Scientist: The target is a DUF4197 domain-containing protein from Gammaproteobacteria, and the binder is a nanobody directed at a mostly helical site on it.

Target sequence: MSVNSMPRRAGLLAAVLGLTLAPAQAGWQDMLKGVLGGGGQDAGTETAVESAAGAPDAGAMTQAVLDALQVGVRRAVDTLGRQGGFLQDRAVRIPLPQELQTAESLLRRLGQDRYADAFIESMNRAAEQAVPQTTDILIDTIKGMSVSDARGIVQGGDDAATRYFQQHSSAQLAEVIRPIVSENMDRVGVTSRYKQFVSRAGFLESFVAEDTLDLDAYVTNRTLDGLFLKLAEEEKRIREQPVARTTEILKDVFGYFDR

Starting nanobody: QVQLQESGGGLVQPGGSLRLSCAASGFTFGDYYMSWVRQAPGEGREWVSYITDIFGITYYADSVKGRFTIARDNVKNTLYLLMDSLKSDDTAVYYCARTPEFASPEYVDSPGFVWGQGTQVTVSS

Structure prediction before any mutation:
């Protein structure tokens, strides 16, 4: 997996490691001991683990993680796929790549803002148009994902499910979504706006040869950044607000572990 | 000034594993894409993998997909490459690089790359 154990060390997830916070931990252990140790020996009786009454099992927690991601994706796509969903949201707005920002500053000082604005607008519009076409891919990817530590995710930080999804799917998603992003970049004329921008800036054409240009990858990466950021925001809402929990498994699992 | 210092290379048998590290300083590490690039004896530099800044979206050359894993720790300003199932063809000097967002990583001679010192990986029986 990752080179240094789980990369979410900043989350030390004191809340995750805060297994000490779980009153279910103490009661769960005692109830389980009662059932298993003193459980009667009724012949043919599958032991009803009464200590698990109301407490979600690993399968329920896994399904809650998958449901939270699916609900979150649909909401993120609805937000981002509207006109201005990227462009007018500072947290996800796609800027010029770092390599072009000196040229951007120069053009803006010279009153040539419109070339930078047109290029920025075209990249953001391409992302806005591409995102609704990615919904089924995102949902299918979530449904195919294995979840190996559902309890850690459920009890983790506000974006634990999103980070798990990102870590296990981002390379695959980038590859599958890139053609969709590229098609929408063609439709809005991103390359034409890029060429107009660099023509006005003049000298920067020599720094990025056309055969090394990967504008499609840049817009794809930033589109995915926006999707993951908005998915994380929706995950936080599901965790914090009972009304955001639209399925029974979301209500059952996240309601049980509420603070 | 930008500094990238690789470590973790060495001699390993085919099928073995290595973990490379790259300590970064002199810039805001979390604001940049990062890459691993390798150079076999007598050959040009070959891109291996890169990882983006915000959410760590990862990309791999076909020759290493499924065997190598790139990771970053933005708190420790460290880039990693976990190499599994190593083959003799993986023998090279491995470089950590700060990667431009805009240029294709397959064109590693593009302006905007900033290079580390390299660490030798040797896979031999």
């Amino acid at each position: 997996m990752s080179v240094n154990s789980m990369p979410r060390r900043a989350g030390l997830l004191a809340a995750v490691l805060g297994l000490t916070l779980a009153p279910a931990q103490a009661g769960w252990q005692d109830m389980l001991k009662g059932v298993l140790g003193g459980g009667g020996q009724d012949a043919g009786t599958e032991t009803a683990v009464e200590s698990a009454a109301g407490a979600p099992d690993a399968g329920a927690m896994t399904q809650a993680v998958l449901d939270a991601l699916q609900v979150g994706v649909r909401r993120a796509v609805d937000t981002l796929g509207r006109q201005g969903g990227f462009l007018q949201d500072r947290a996800v707005r796609i800027p010029l790549p770092q390599e072009l920002q000196t040229a951007e500053s120069l053009l803006r000082r010279l009153g040539q803002d419109r070339y930078a604005d047109a290029f920025i607008e075209s990249m953001n519009r391409a992302a806005e148009q591409a995102v609704p076409q990615t919904t089924d891919i995102l949902i299918d990817t979530i449904k195919g994902m294995s979840v190996s530590d559902a309890r850690g995710i459920v009890q983790g930080g506000d974006d634990a499910a999103t980070r798990y999804f990102q870590q296990h799917s981002s390379a695959q998603l980038a590859e599958v979504i890139r053609p969709i992003v590229s098609e929408n970049m063609d439709r809005v004329g991103v390359t034409s706006r890029y060429k107009q921008f660099v023509s006005r800036a003049g000298f920067l054409e020599s720094f990025v040869a056309e055969d090394t240009l990967d504008l499609d990858a840049y817009v794809t990466n930033r589109t995915l950044d926006g999707l993951f950021l908005k998915l994380a925001e929706e995950e936080k809402r599901i965790r914090e607000q009972p009304v955001a929990r639209t399925t029974e498994i979301l209500k059952d699992v996240f309601g049980y572990f509420d603070r | 000034q930008v500094q990238l210092q690789e470590s973790g290379g060495g001699l390993v048998q085919p099928g073995g594993s290595l973990r490379l590290s790259c300590a970064a300083s002199g810039f805001t590490f979390g604001d940049y894409y990062m890459s691993w690039v390798r150079q076999a004896p007598g050959e040009g530099r070959e891109w291996v993998s890169y990882i983006t800044d915000i959410f760590g979206i990862t990309y791999y050359a076909d020759s290493v997909k499924g065997r190598f894993t790139i990771a970053r720790d933005n708190v420790k300003n460290t880039l990693y490459l976990l190499m599994d199932s190593l083959k003799s063809d993986d023998t090279a000097v491995y470089y950590c690089a700060r990667t431009p967002e805009f240029a294709s990583p397959e064109y590693v001679d593009s302006p905007g790359f900033v290079w580390g010192q390299g660490t030798q990986v040797t896979v031999s029986s």

How do they meet?

Colleague: The structures and all changes in binding come from computation, with nothing measured. With sequential numbering rather than an antibody scheme, the nanobody's CDR2 loop lies against target Gln166, Asn221 and Asp225. CDR1 meets target Gln98, and CDR3 reaches target Glu99 and the stretch from Asp211 to Asp214.

Scientist: The first trial changes Ser104 to Lys in CDR3, where serine shares a backbone hydrogen bond with target Thr212. Which way does binding move?

Colleague: Upward, in the prediction, so this becomes the working design. The pose shifts, and lysine keeps that bond, adds one to the backbone of target Asp211 and lies along Asp211 through Asp214. Its length and positive charge probably suit this acidic stretch.

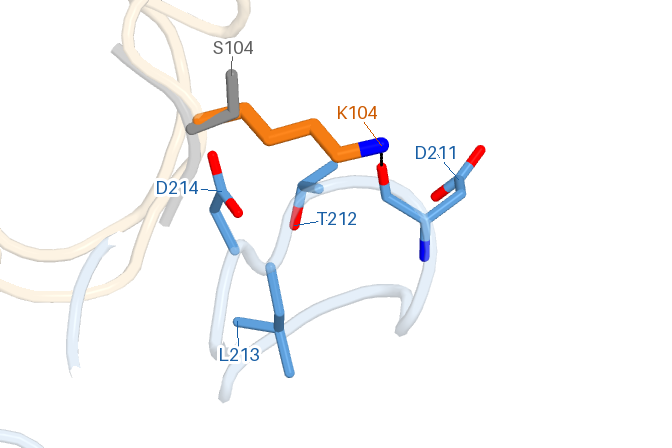
Ser104 to Lys, with the old side chain overlaid in gray, the new one in orange and target Asp211 through Asp214 in blue. Here and below, any dashes link polar atoms that lie close in one sampled model; only those that persist from model to model count as bonds in the text.

Scientist: In CDR2, Asp53 forms a salt bridge with target Arg222, and Ile57 rests against target Ser170, Asn221 and Leu224. Where does Asp53 to Trp with Ile57 to Tyr stand?

Colleague: Far behind the working design in predicted binding, with no reliable pose. Lost charge or added bulk could be responsible, but this trial cannot separate them.

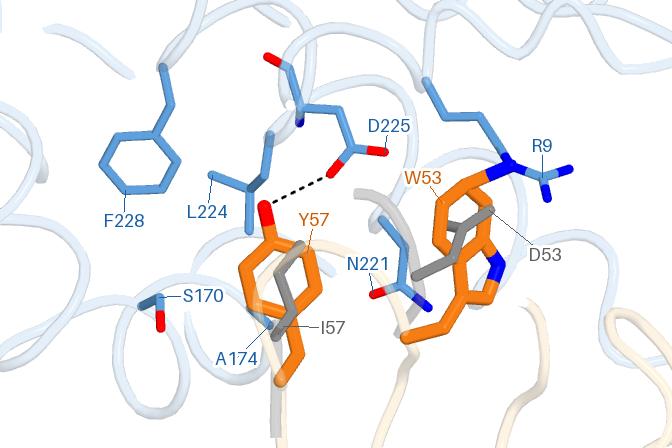
Asp53 to Trp and Ile57 to Tyr, near target Ser170, Asn221 and Asp225.

Scientist: Tyr32 in CDR1 leans on target Gln98. Does Tyr32 to Leu leave binding unchanged?

Colleague: No, predicted binding falls sharply. The nanobody's placement is uncertain, but leucine may be a poor substitute for the flat ring against that glutamine.

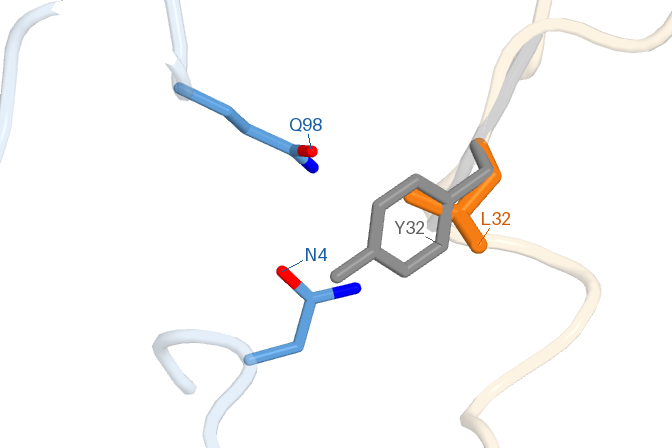
Tyr32 to Leu, overlaid on the earlier pose beside target Gln98.

Scientist: Binder Lys104 runs along target Asp211 through Asp214. Does Lys104 to Asn lose affinity?

Colleague: Yes, a large loss is predicted. No dependable pose emerges, though asparagine presumably lacks the reach and charge this stretch favors.

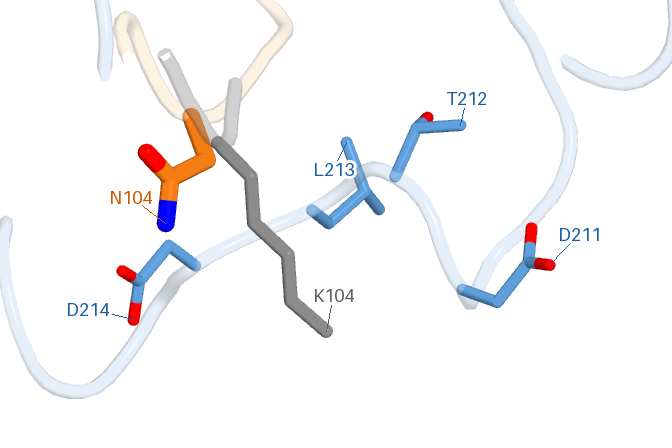
Lys104 to Asn, overlaid on the earlier pose beside target Asp211 through Asp214.

Scientist: Phe55 in CDR2 touches target Gln166, Asp225, Phe228 and Leu229, and its backbone hydrogen-bonds to that glutamine. Does Phe55 to His make a better binder?

Colleague: No, it is predicted to be much poorer, and its contacts are unclear. Histidine may give up hydrophobic packing while still demanding room for a ring.

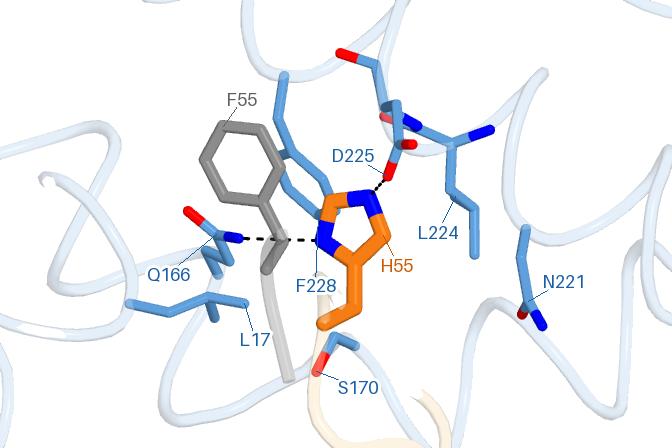
Phe55 to His, near target Gln166, Asp225 and Phe228.

Scientist: Thr52 in CDR2 sits against target Asn221. Does Thr52 to Ser disrupt association?

Colleague: Yes, severely, according to the prediction. There is no trustworthy pose, but the missing methyl group may matter for packing or loop shape.

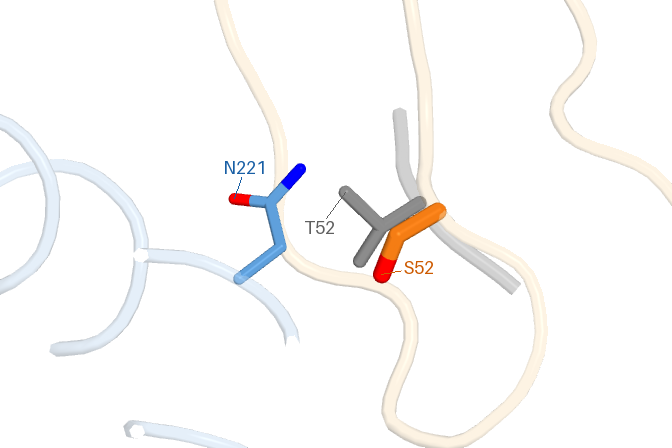
Thr52 to Ser, beside target Asn221.

Scientist: Binder Ile54 contacts target Arg9 and Asp225, while its neighbor Phe55 covers the patch around target Phe228. Where does binding go with Ile54 to Pro plus Phe55 to Gly?

Colleague: Downward, as modelled. Proline only grazes target Asp225, glycine keeps just the backbone bond to target Gln166, and binder Asp53 loses its salt bridge. Either mutation could be reshaping the loop.

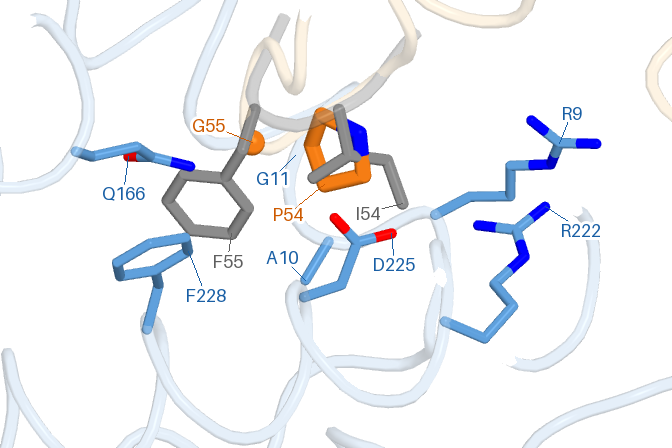
Ile54 to Pro and Phe55 to Gly, near target Gln166, Arg222 and Asp225.

Scientist: Tyr59 in CDR2 touches target Ala174 and hydrogen-bonds to target Asn221, while Pro100 in CDR3 meets target Glu99. How does Tyr59 to Lys with Pro100 to Tyr compare?

Colleague: Its computed binding is far behind the working design's, and no pose is convincing. Losing either the tyrosine's contacts or the proline's rigidity could explain that.

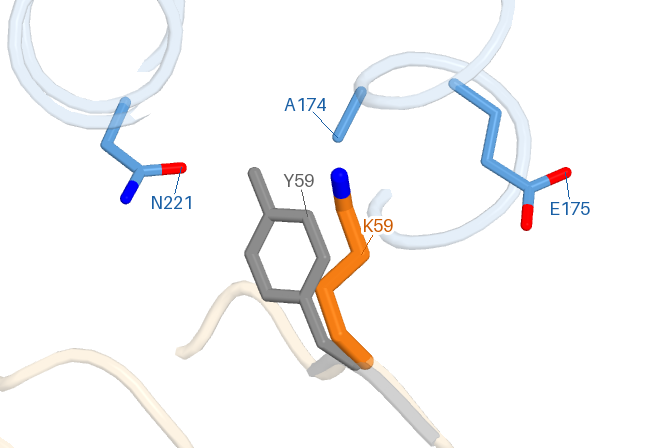
Tyr59 to Lys, overlaid on the earlier pose near target Ala174, Glu175 and Asn221.

Scientist: Binder Tyr32 still rests on target Gln98, and binder Ile54 on target Arg9 and Asp225. Is binding unchanged by Tyr32 to Met with Ile54 to Phe?

Colleague: No, it is expected to drop. In a shifted pose, methionine hardly reaches target Gln98, and phenylalanine meets target Met6 and Pro7. This fits a preference for a ring at binder position 32, although neither mutation is isolated.

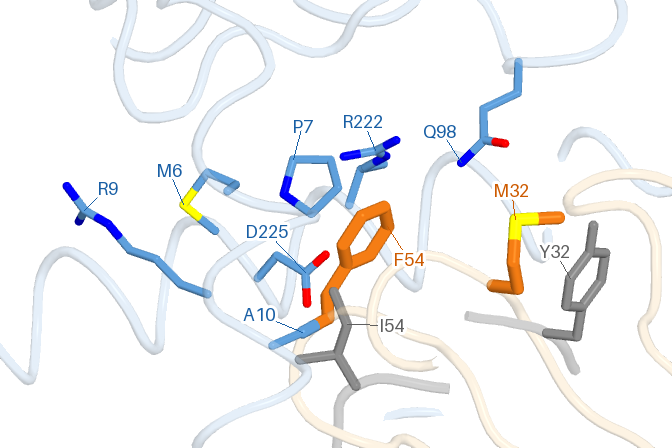
Tyr32 to Met and Ile54 to Phe, with target Met6, Pro7 and Gln98.

Scientist: Back at binder Lys104, alongside target Asp211 through Asp214, does Lys104 to Gln cost affinity?

Colleague: Yes, predicted affinity drops steeply, leaving no reliable pose. Glutamine is longer than asparagine yet also fares badly, suggesting that lysine's charge matters.

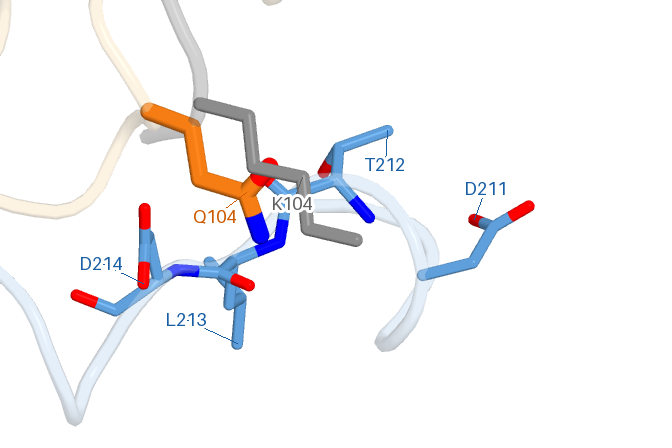
Lys104 to Gln, overlaid on the earlier pose beside target Asp211 through Asp214.

Scientist: Phe55 to Ser removes the binder's ring from target Gln166, Asp225, Phe228 and Leu229. Is that a better binder than the working design?

Colleague: Yes, far better by prediction, and Ser55 joins Lys104 in the working design. Serine hydrogen-bonds to target Asp225 through both side chain and backbone, keeps the bond to target Gln166 and still touches target Phe228. As the pose shifts, binder Glu101 gains a hydrogen bond to target Gln98, while framework Lys65 loses its salt bridge to target Glu175. A small hydroxyl side chain probably suits the aspartate in a way that glycine and histidine cannot match.

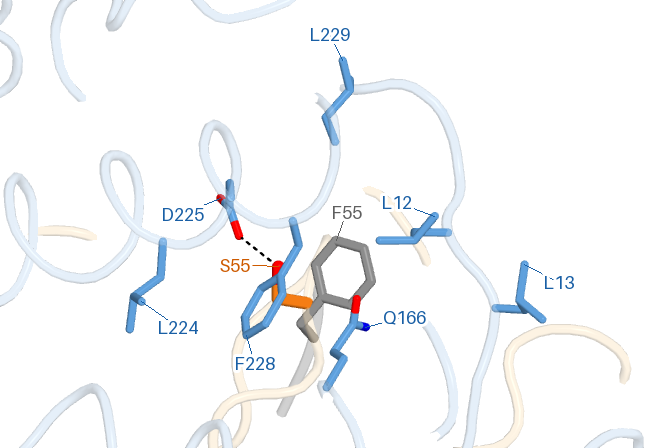
Phe55 to Ser, near target Gln166, Asp225 and Phe228.

Scientist: Binder Ile57 nestles against target Ser170, Asn221 and Leu224. Does Ile57 to Phe disrupt association?

Colleague: Yes, modelled association is much weaker. The ring trades target Asn221 for Phe228, which binder Ser55 no longer touches in the shifted pose. The extra bulk may displace the loop.

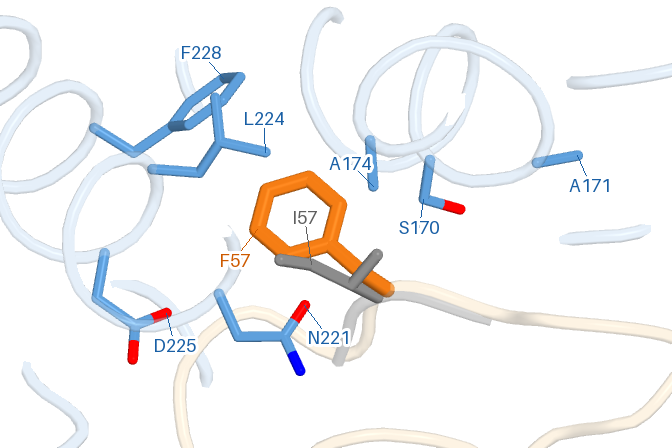
Ile57 to Phe, near target Ser170, Leu224 and Phe228.

Scientist: Which direction does binding take with Thr52 to Leu, at the binder's contact with target Asn221?

Colleague: Steeply downward, in the prediction, without a clear pose. Since smaller serine and larger leucine both suffer, threonine's particular shape seems important.

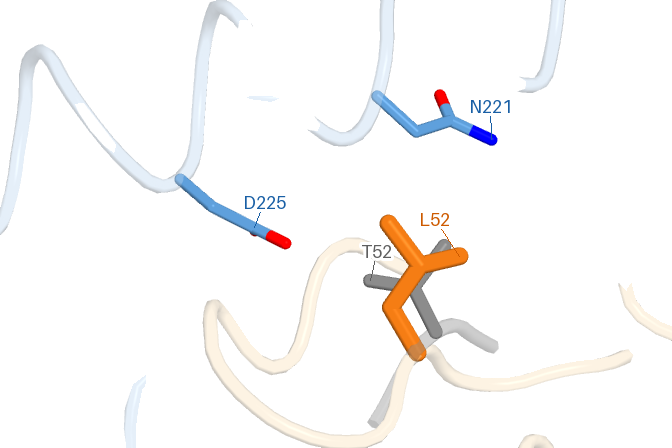
Thr52 to Leu, beside target Asn221 and Asp225.

Scientist: Where does Ile57 to Tyr stand on its own, replacing the binder's isoleucine against target Ser170, Asn221 and Leu224?

Colleague: Far behind the working design in predicted binding. Tyrosine keeps those contacts, reaches target Phe228 and hydrogen-bonds to the backbones of target Leu224 and Asp225. But the pose shifts, and despite some gains elsewhere, binder Ser55 loses its backbone bond to target Asp225 and its contact with target Phe228. As with phenylalanine, the ring probably unsettles its neighbors.

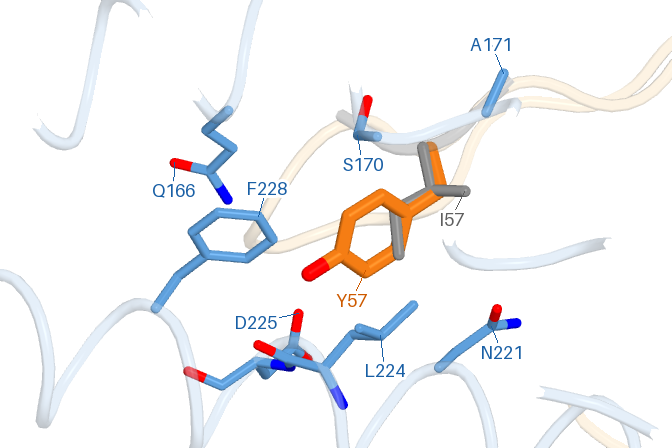
Ile57 to Tyr, near target Leu224, Asp225 and Phe228.

Scientist: In CDR3, Ala103 only brushes target Thr212 through Asp214, and Gly112 has no consistent target contact. Does Ala103 to Leu with Gly112 to Phe leave binding as it is?

Colleague: No, predicted binding rises, and both enter the working design. The pose shifts, with leucine against target Thr212 and Leu213 and phenylalanine against target Glu99 and Val208. Binder Pro111 also meets target Phe207. Burying more nonpolar surface probably helps, though neither mutation can be credited alone.

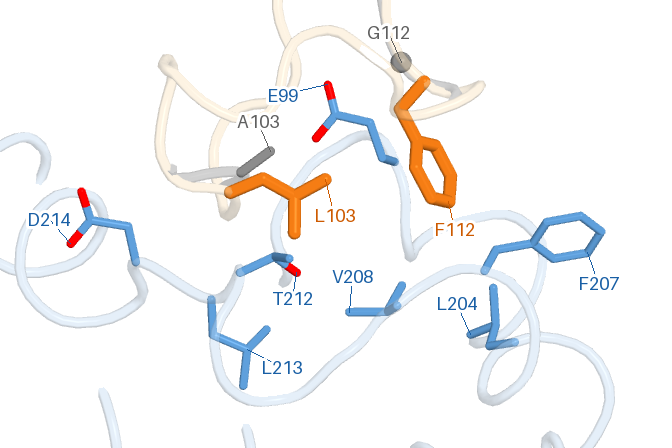
Ala103 to Leu and Gly112 to Phe, with target Glu99, Val208, Thr212 and Leu213.

Scientist: Which design is best overall?

Colleague: The one combining Ser55, Leu103, Lys104 and Phe112, which is predicted to bind far better than the start, with a confidently modelled interface.

Its sequence: QVQLQESGGGLVQPGGSLRLSCAASGFTFGDYYMSWVRQAPGEGREWVSYITDISGITYYADSVKGRFTIARDNVKNTLYLLMDSLKSDDTAVYYCARTPEFLKPEYVDSPFFVWGQGTQVTVSS

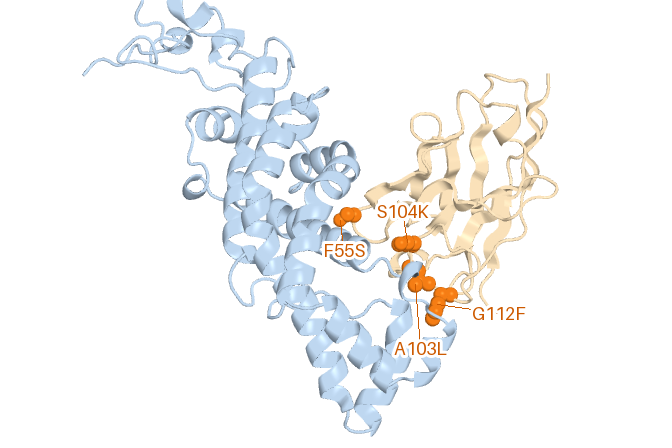
The whole final complex, with the target pale blue, the binder pale orange and side chains that differ from the start as orange spheres.

Scientist: What does this target want from a binder?

Colleague: In CDR2, the predictions favor compact side chains: Thr52 and Ile57 against target Asn221, and Ser55 hydrogen-bonding to target Asp225. In CDR3, they favor a long, positive Lys104 along the acidic stretch, plus hydrophobic Leu103 and Phe112 as a pair. CDR1 does best with aromatic Tyr32 on target Gln98.

The favored interface also retains salt bridges from binder Asp53 and Glu101 to target Arg222, and packing by binder Ile54, Tyr59, Pro100 and Phe102, though no trial isolates these. The predictions argue against aromatic rings at binder positions 55 and 57, resizing Thr52, leucine at 32 and neutral amides at 104. Extra contacts seem to help only when the neighboring residues keep their fit.